# Single and paired replacements in a nanobody against a Prunus HMA domain

The target is an HMA domain-containing protein from Prunus.

Target sequence: MKQKITIEAQIQCDKCRSQAMKIAVAEDGVISVAFQGPNRDKMVITGDGVDAADMAKSLRKKLGYADLVSVEEITEKKA

Starting nanobody, numbered sequentially along the chain: DVQLQASGGGSVQAGGSLRLSCVASQNVSSLNILGWYRQVPGSQRERVALIQGDVIVYAGSVEGRFTISRDNAKNSIYLQMNNLKPEDSAVYYCRATYDRIYWGQGTQVTVSS

Co-folded model of the target and the binder:
Amino acid sequence: MKQKITIEAQIQCDKCRSQAMKIAVAEDGVISVAFQGPNRDKMVITGDGVDAADMAKSLRKKLGYADLVSVEEITEKKA
Amino acid sequence: DVQLQASGGGSVQAGGSLRLSCVASQNVSSLNILGWYRQVPGSQRERVALIQGDVIVYAGSVEGRFTISRDNAKNSIYLQMNNLKPEDSAVYYCRATYDRIYWGQGTQVTVSS
């Protein structure tokens, strides 16, 4: 099941962003990881069968603050 | 669709080195999660290495011995494999994510004692 996962975190430096990325890409099923928002502190992950709660927990443990904002099923239409 | 073509496999003695290459038919950017998996017959495919942007993740069994890299200008992903062991023998698959997960055909690596 494809998903779009949005996590808010306190990511204020390149090293913090790199650690967040490392945690996110290591989760099974992750397809993409991007940072959005004016401060690039909102993580948008797309994936297939990703455990979003576990990802948020791992991020929170490393970064101090991470909030799972949403998990949405992605409906993909390709001809 | 995205096509991934892996190459560089072969036979090598234990302790030797090989460098795998994978060329994608679409542009590679920092948004794509790229990597290498491997599989022996009868077992599940296992993650070896992933890279996205400057972020790299290795399986514990290969850390310190394998190095993943990429070249966006050449749409290519590489896996430098040093100090190879017989347990590294497998079919190695490159993997890339765009709109979904794409797999290459695989390249055989055989490490002899």

Every structure and binding outcome here is predicted by computation, not measured.

## Step 1: V55L

Binder V55, in CDR2, rests against target helix residues S18, M21 and K22. The verdict on V55L is reduced predicted binding, so the starting design remains the template. The variant has no reliable pose, but leucine branches farther from the backbone than valine and may fit the helix less well.

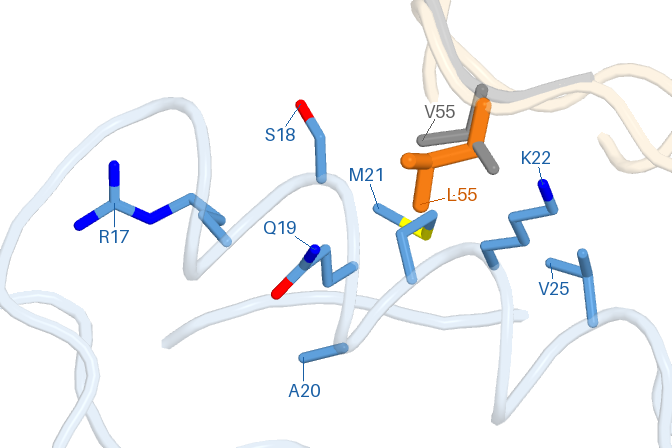
V55L laid onto the template's pose near target S18, M21 and K22, with the old side chain gray, the new one orange and target residues blue. Each close-up shows one of several predicted models, with close polar atoms joined by dashes; a bond that most other predictions lack is treated as absent in the text.

## Step 2: L50Y and D99Q

In CDR2, L50 grazes target V25. In CDR3, D99 hydrogen-bonds through its backbone to target K2 and lies near the like-charged target E76. The predicted affinity with L50Y and D99Q trails the template's, and both are dropped. No convincing complex emerges; any relief of charge repulsion may be outweighed by tyrosine's bulk.

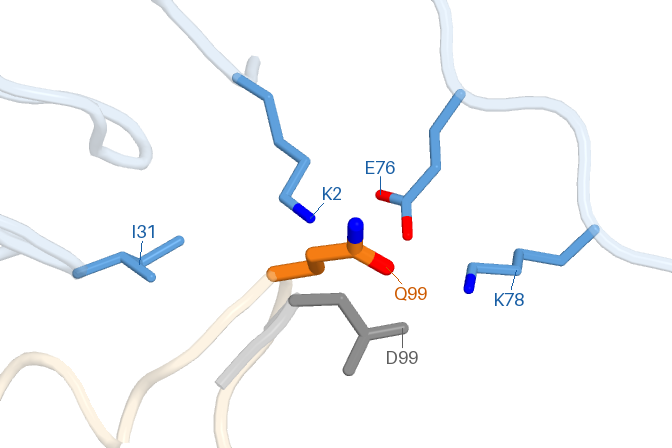
D99Q laid onto the template's pose, with target K2, I31, E76 and K78.

## Step 3: L50N

This replacement puts a polar amide where binder L50 brushes target V25. L50N comes out as a predicted loss, and leucine stays. The pose is uncertain, but asparagine is probably a poor partner for a nonpolar valine.

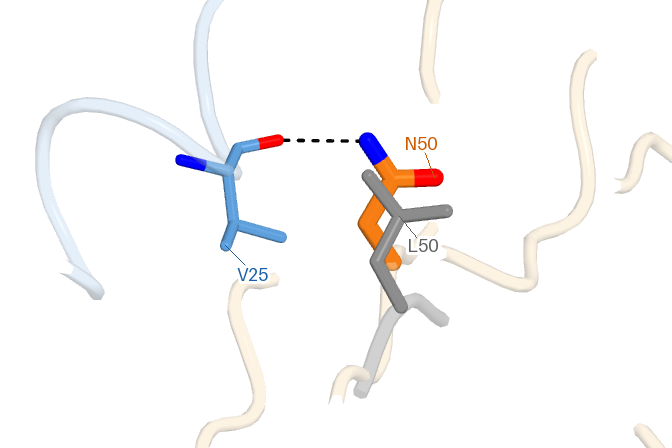
L50N beside target V25.

## Step 4: L31H and V55I

L31, in CDR1, has no lasting target contact, while V55 lies on target S18, M21 and K22. The L31H/V55I variant is predicted to bind neither better nor worse than the template, which stands. H31 is no more engaged than leucine, and I55 keeps valine's partners, suggesting that another beta-branched side chain fits here.

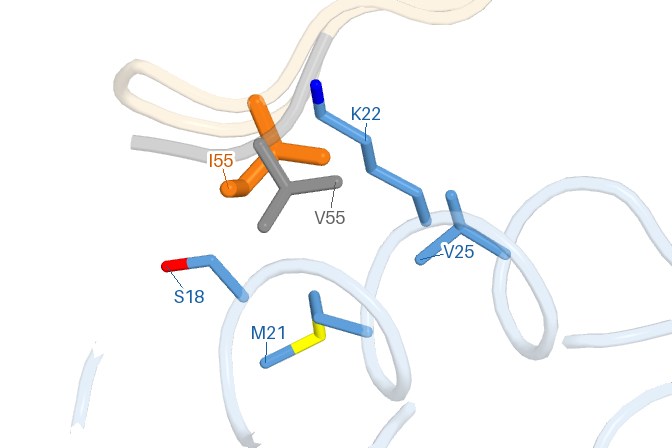
V55I with target S18, M21, K22 and V25.

## Step 5: L50V and Q52H

Binder L50 only skims target V25; its CDR2 neighbor Q52 leans on target M21 and hydrogen-bonds to the backbone of target V33. The verdict on L50V with Q52H is improved predicted binding, and both enter the template.

V50 and H52 now both sit against V25, and the bond to V33 is gone. Better cover of this hydrophobic helix residue may more than repay the lost bond, though neither replacement can take the credit alone.

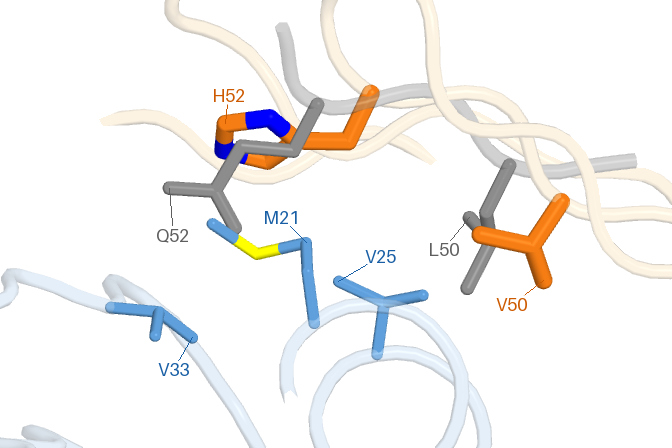
Q52H and L50V with target M21, V25 and V33.

## Step 6: V57W and R100Y

V57, in CDR2, contacts target K22, and R100, in CDR3, just reaches target K2 and I31. The computed affinity with V57W and R100Y falls far below the template's, so neither is kept. Without a dependable pose the cause is unclear, although tryptophan could crowd K22.

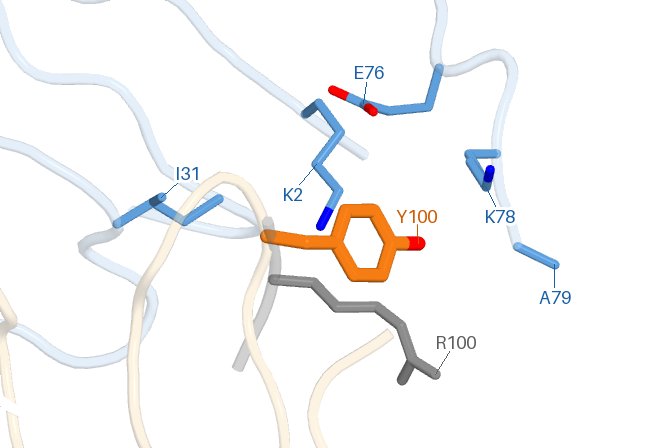
R100Y with target K2, I31, E76, K78 and A79.

## Step 7: V28I and V50L

V28, in CDR1, makes no consistent contact, and V50 presses on target V25. V28I with V50L is computed to be neutral, leaving the template as it is. The restored leucine also packs against V25, so either aliphatic residue seems to serve. This hints that H52 matters more in step 5.

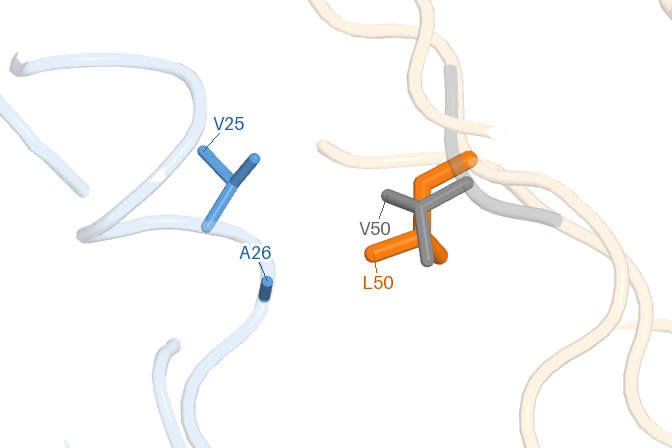
V50L with target V25 and A26.

## Step 8: V50H and I56L

Binder V50 sits on target V25, while I56, also in CDR2, has only glancing contact with target K22. The V50H/I56L variant is modelled as a much worse binder and is set aside. It cannot be placed with confidence. As with asparagine, polarity at position 50 is a likely culprit, though I56L may contribute.

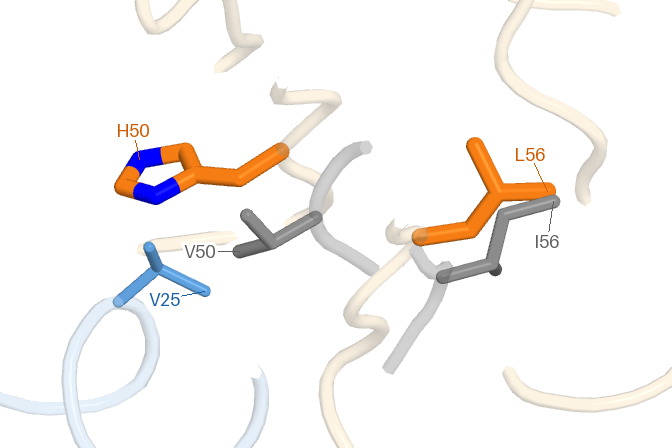
V50H and I56L with target V25.

## Step 9: Y98F

Y98, in CDR3, lightly touches target I31, and this replacement removes its hydroxyl. The verdict on Y98F is essentially unchanged predicted binding, and the template keeps tyrosine. F98 touches I31 just as lightly, so the hydroxyl appears to add little.

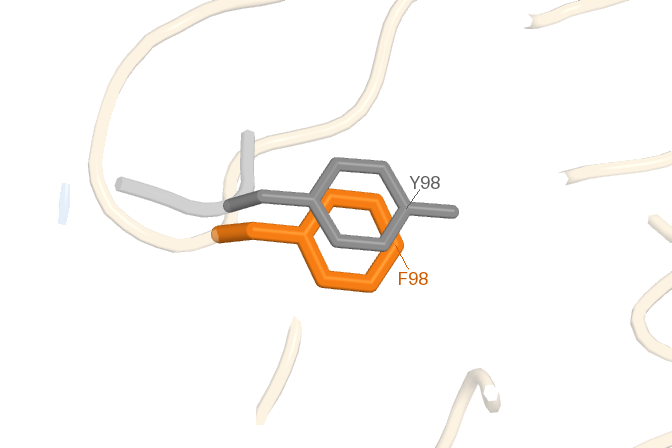
Y98F, with no target residue near enough to draw.

## Step 10: V55S and Y98N

In this template, V55 lies against target M21 and K22, and Y98 grazes target I31. The expected affinity with V55S and Y98N is below the template's, and the pair is discarded.

S55 keeps M21 but loses K22, while N98 still grazes I31. Elsewhere, binder Y37 gains a hydrogen bond to target D28, and binder I101 settles on I31. Thinner packing on the helix plausibly outweighs these additions, although Y98N may share the blame.

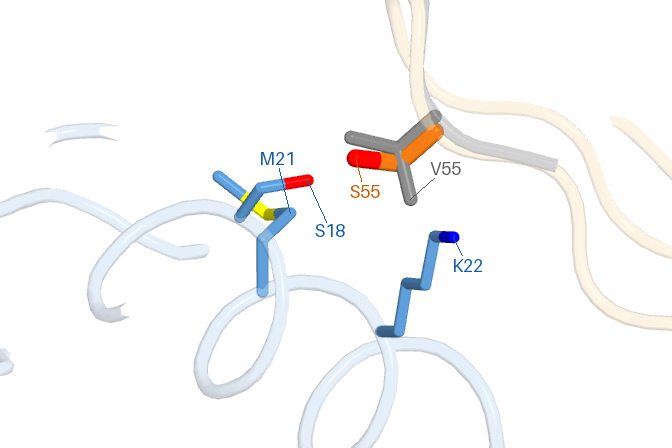
V55S with target S18, M21 and K22.

## Step 11: V28I and V55I

Both binder valines gain a carbon: V28, which has no stable partner on the target, and V55, which meets target M21 and K22. V28I with V55I registers as a predicted gain and becomes the template.

I55 reaches target S18 as well, while I28 remains unengaged. Binder Y37 packs against and hydrogen-bonds to target D28, and binder I101 meets target I31. Fuller packing on the helix may help, but each replacement has already appeared in a neutral pair, so the benefit seems to depend on the surrounding sequence.

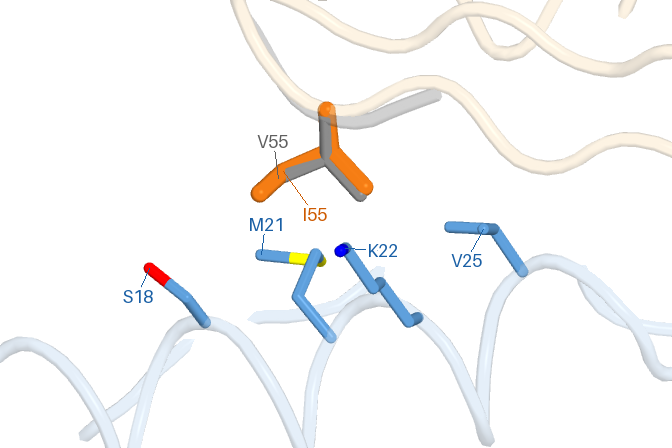
V55I with target S18, M21, K22 and V25.

## Step 12: T97I and D99N

In CDR3, T97 rests on target I31 and hydrogen-bonds to its backbone, while the backbone of D99 bonds to target K2. The T97I/D99N variant looks far weaker than the template in the prediction and is rejected. No trustworthy pose remains. Loss of threonine's hydroxyl could break the link to the target strand, but D99N is not cleared.

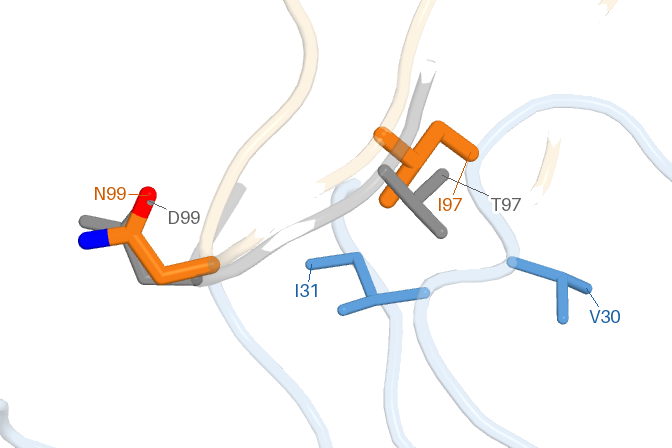
T97I and D99N with target V30 and I31.

## Step 13: I55N and I56T

Binder I55 spans target S18, M21 and K22, and I56 brushes K22. The verdict on I55N with I56T is sharply reduced predicted binding, so both isoleucines stay. The binding mode is unresolved, but together with step 10 this suggests that polar side chains at position 55 suit the helix face poorly.

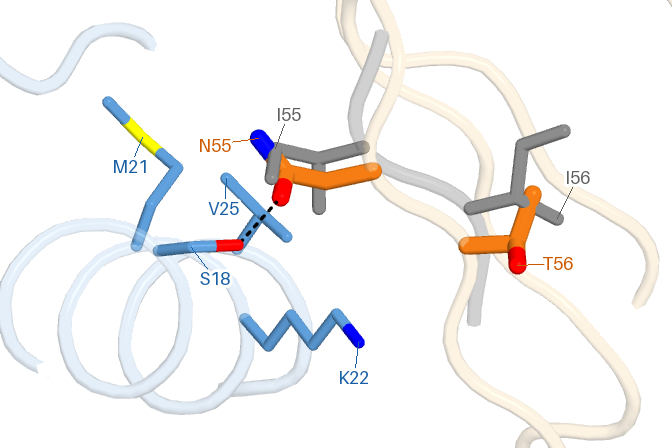
I55N and I56T with target S18, M21, K22 and V25.

## Step 14: I33V

I33, in CDR1, nestles among target V25, V30 and I31, between helix and strand. The modelled affinity with I33V trails the template's by a wide margin, and I33 is retained. Removing a single carbon leaves no reliable pose, which suggests that isoleucine's full length is needed to fill this hydrophobic spot.

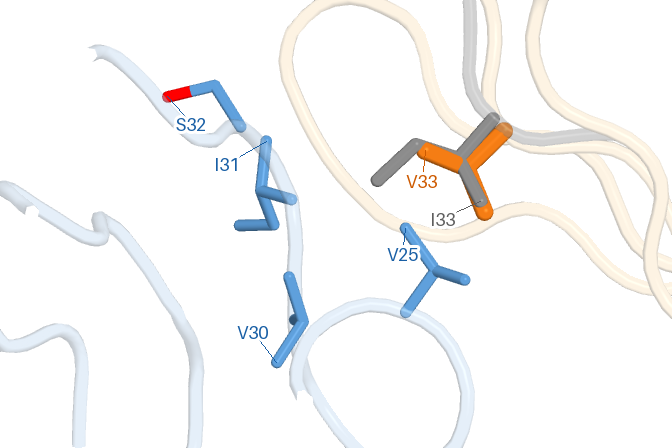
I33V with target V25, V30, I31 and S32.

## Step 15: I33S

A small polar residue now replaces binder I33 against target V25, V30 and I31. I33S comes out as a large predicted loss and is not adopted. Its placement is uncertain, but serine presumably leaves that nonpolar surface poorly covered.

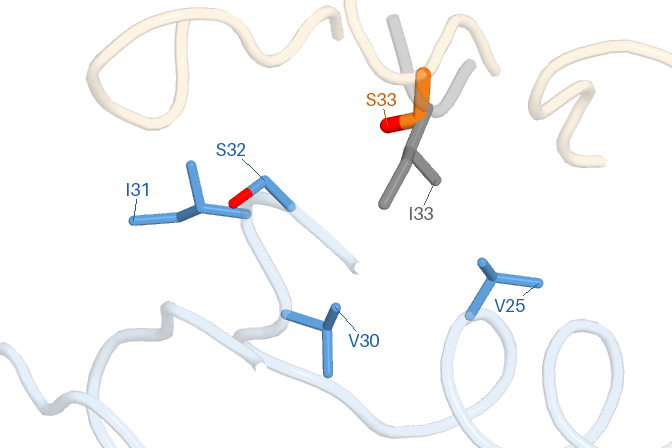
I33S with target V25, V30, I31 and S32.

## Step 16: Y98K

Binder Y98, in marginal contact with target I31, trades its ring for a flexible, positively charged chain. The Y98K variant is predicted to be a better binder and becomes the template.

K98 hardly touches I31 either, but N32, in CDR1, gains a hydrogen bond to that target residue's backbone. Lysine's own contacts do not explain the gain; it may let the neighboring loop settle against the strand.

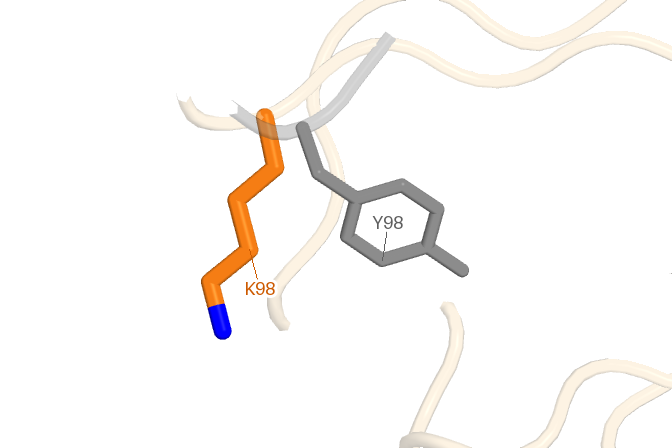
Y98K, with no target residue near enough to draw.

## Step 17: I33Y

Binder I33, now against target V25 and V30, is exchanged for a large aromatic residue. The verdict on I33Y is greatly reduced predicted binding, and the template holds. No convincing pose is found. Tyrosine is probably too large where valine and serine are too small, pointing to a close fit for isoleucine.

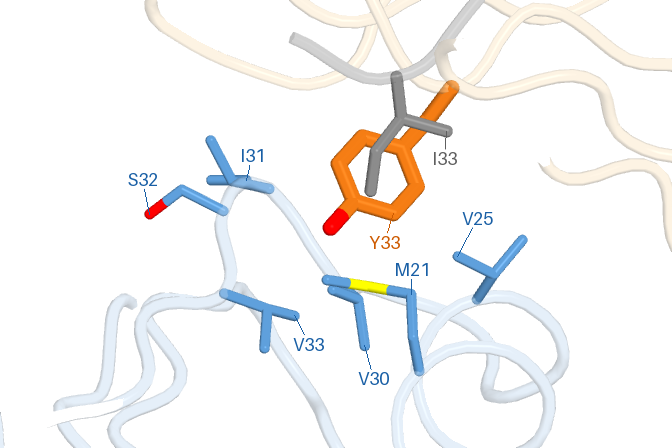
I33Y with target M21, V25, V30, I31, S32 and V33.

## Step 18: R95T

R95, in CDR3, hydrogen-bonds to the backbone of target loop residue D28. The predicted affinity with R95T lies far below the template's, so arginine stays.

T95 makes no lasting contact, and packing is lost between binder Y37 and D28 and between binder V50 and target V25. A salt bridge gained from binder R47 to D28 does not compensate. Threonine is likely too short to reach the loop, and losing that anchor may shift the wider interface.

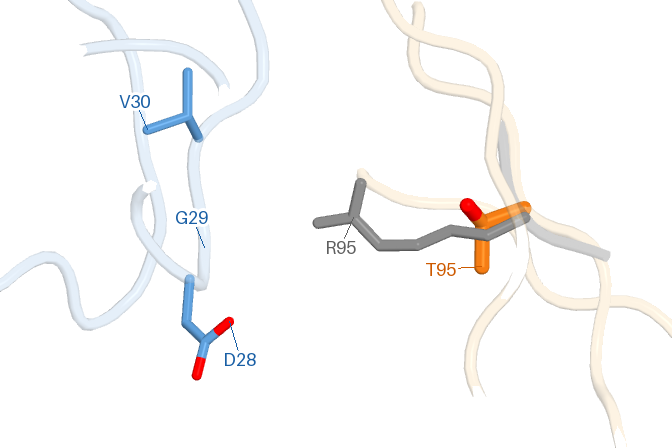
R95T with target D28, G29 and V30.

## The final design

The best design is the template from step 16, carrying V28I, L50V, Q52H, V55I and Y98K. It is predicted to bind far better than the starting nanobody, and its interface is modelled with confidence.

Final sequence: DVQLQASGGGSVQAGGSLRLSCVASQNISSLNILGWYRQVPGSQRERVAVIHGDIIVYAGSVEGRFTISRDNAKNSIYLQMNNLKPEDSAVYYCRATKDRIYWGQGTQVTVSS

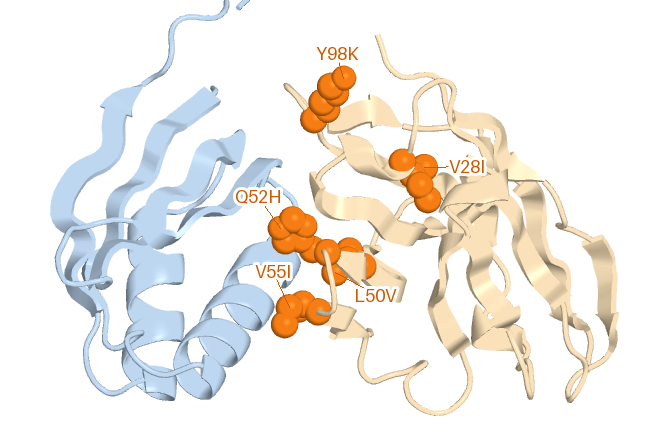
The whole final complex, with the target pale blue, the binder pale orange and side chains that differ from the start as orange spheres.

## What this target wants from a binder

Along the target helix, the predictions favor closely fitted, mostly nonpolar side chains. Binder I55 covers target S18, M21 and K22, with binder V57 also on K22; position 55 does best with a beta-branched hydrophobic residue. Valine or leucine at binder position 50 suits target V25, alongside binder H52 on M21 and V25. Binder I33, bridging target V25 and V30, tolerates none of the replacements tried.

At the target loop and strand, they favor hydrogen bonds, mostly to backbone. Binder R95 and framework Y37 hold target D28, while framework R47 bonds to target A26 at the helix end. Binder N32 and T97 bond to target I31, and the backbone of binder D99 to target K2. Binder I101 adds packing on target G29 and I31, and lysine is preferred at binder position 98, apparently for indirect reasons.

The predictions argue against resizing binder I33, shortening R95 to threonine, and placing leucine at 55 or asparagine at 50. On the weaker evidence of paired replacements, they also disfavor polar residues at 55, rings at 50, bulky aromatics at 57 and 100, and T97I with D99N.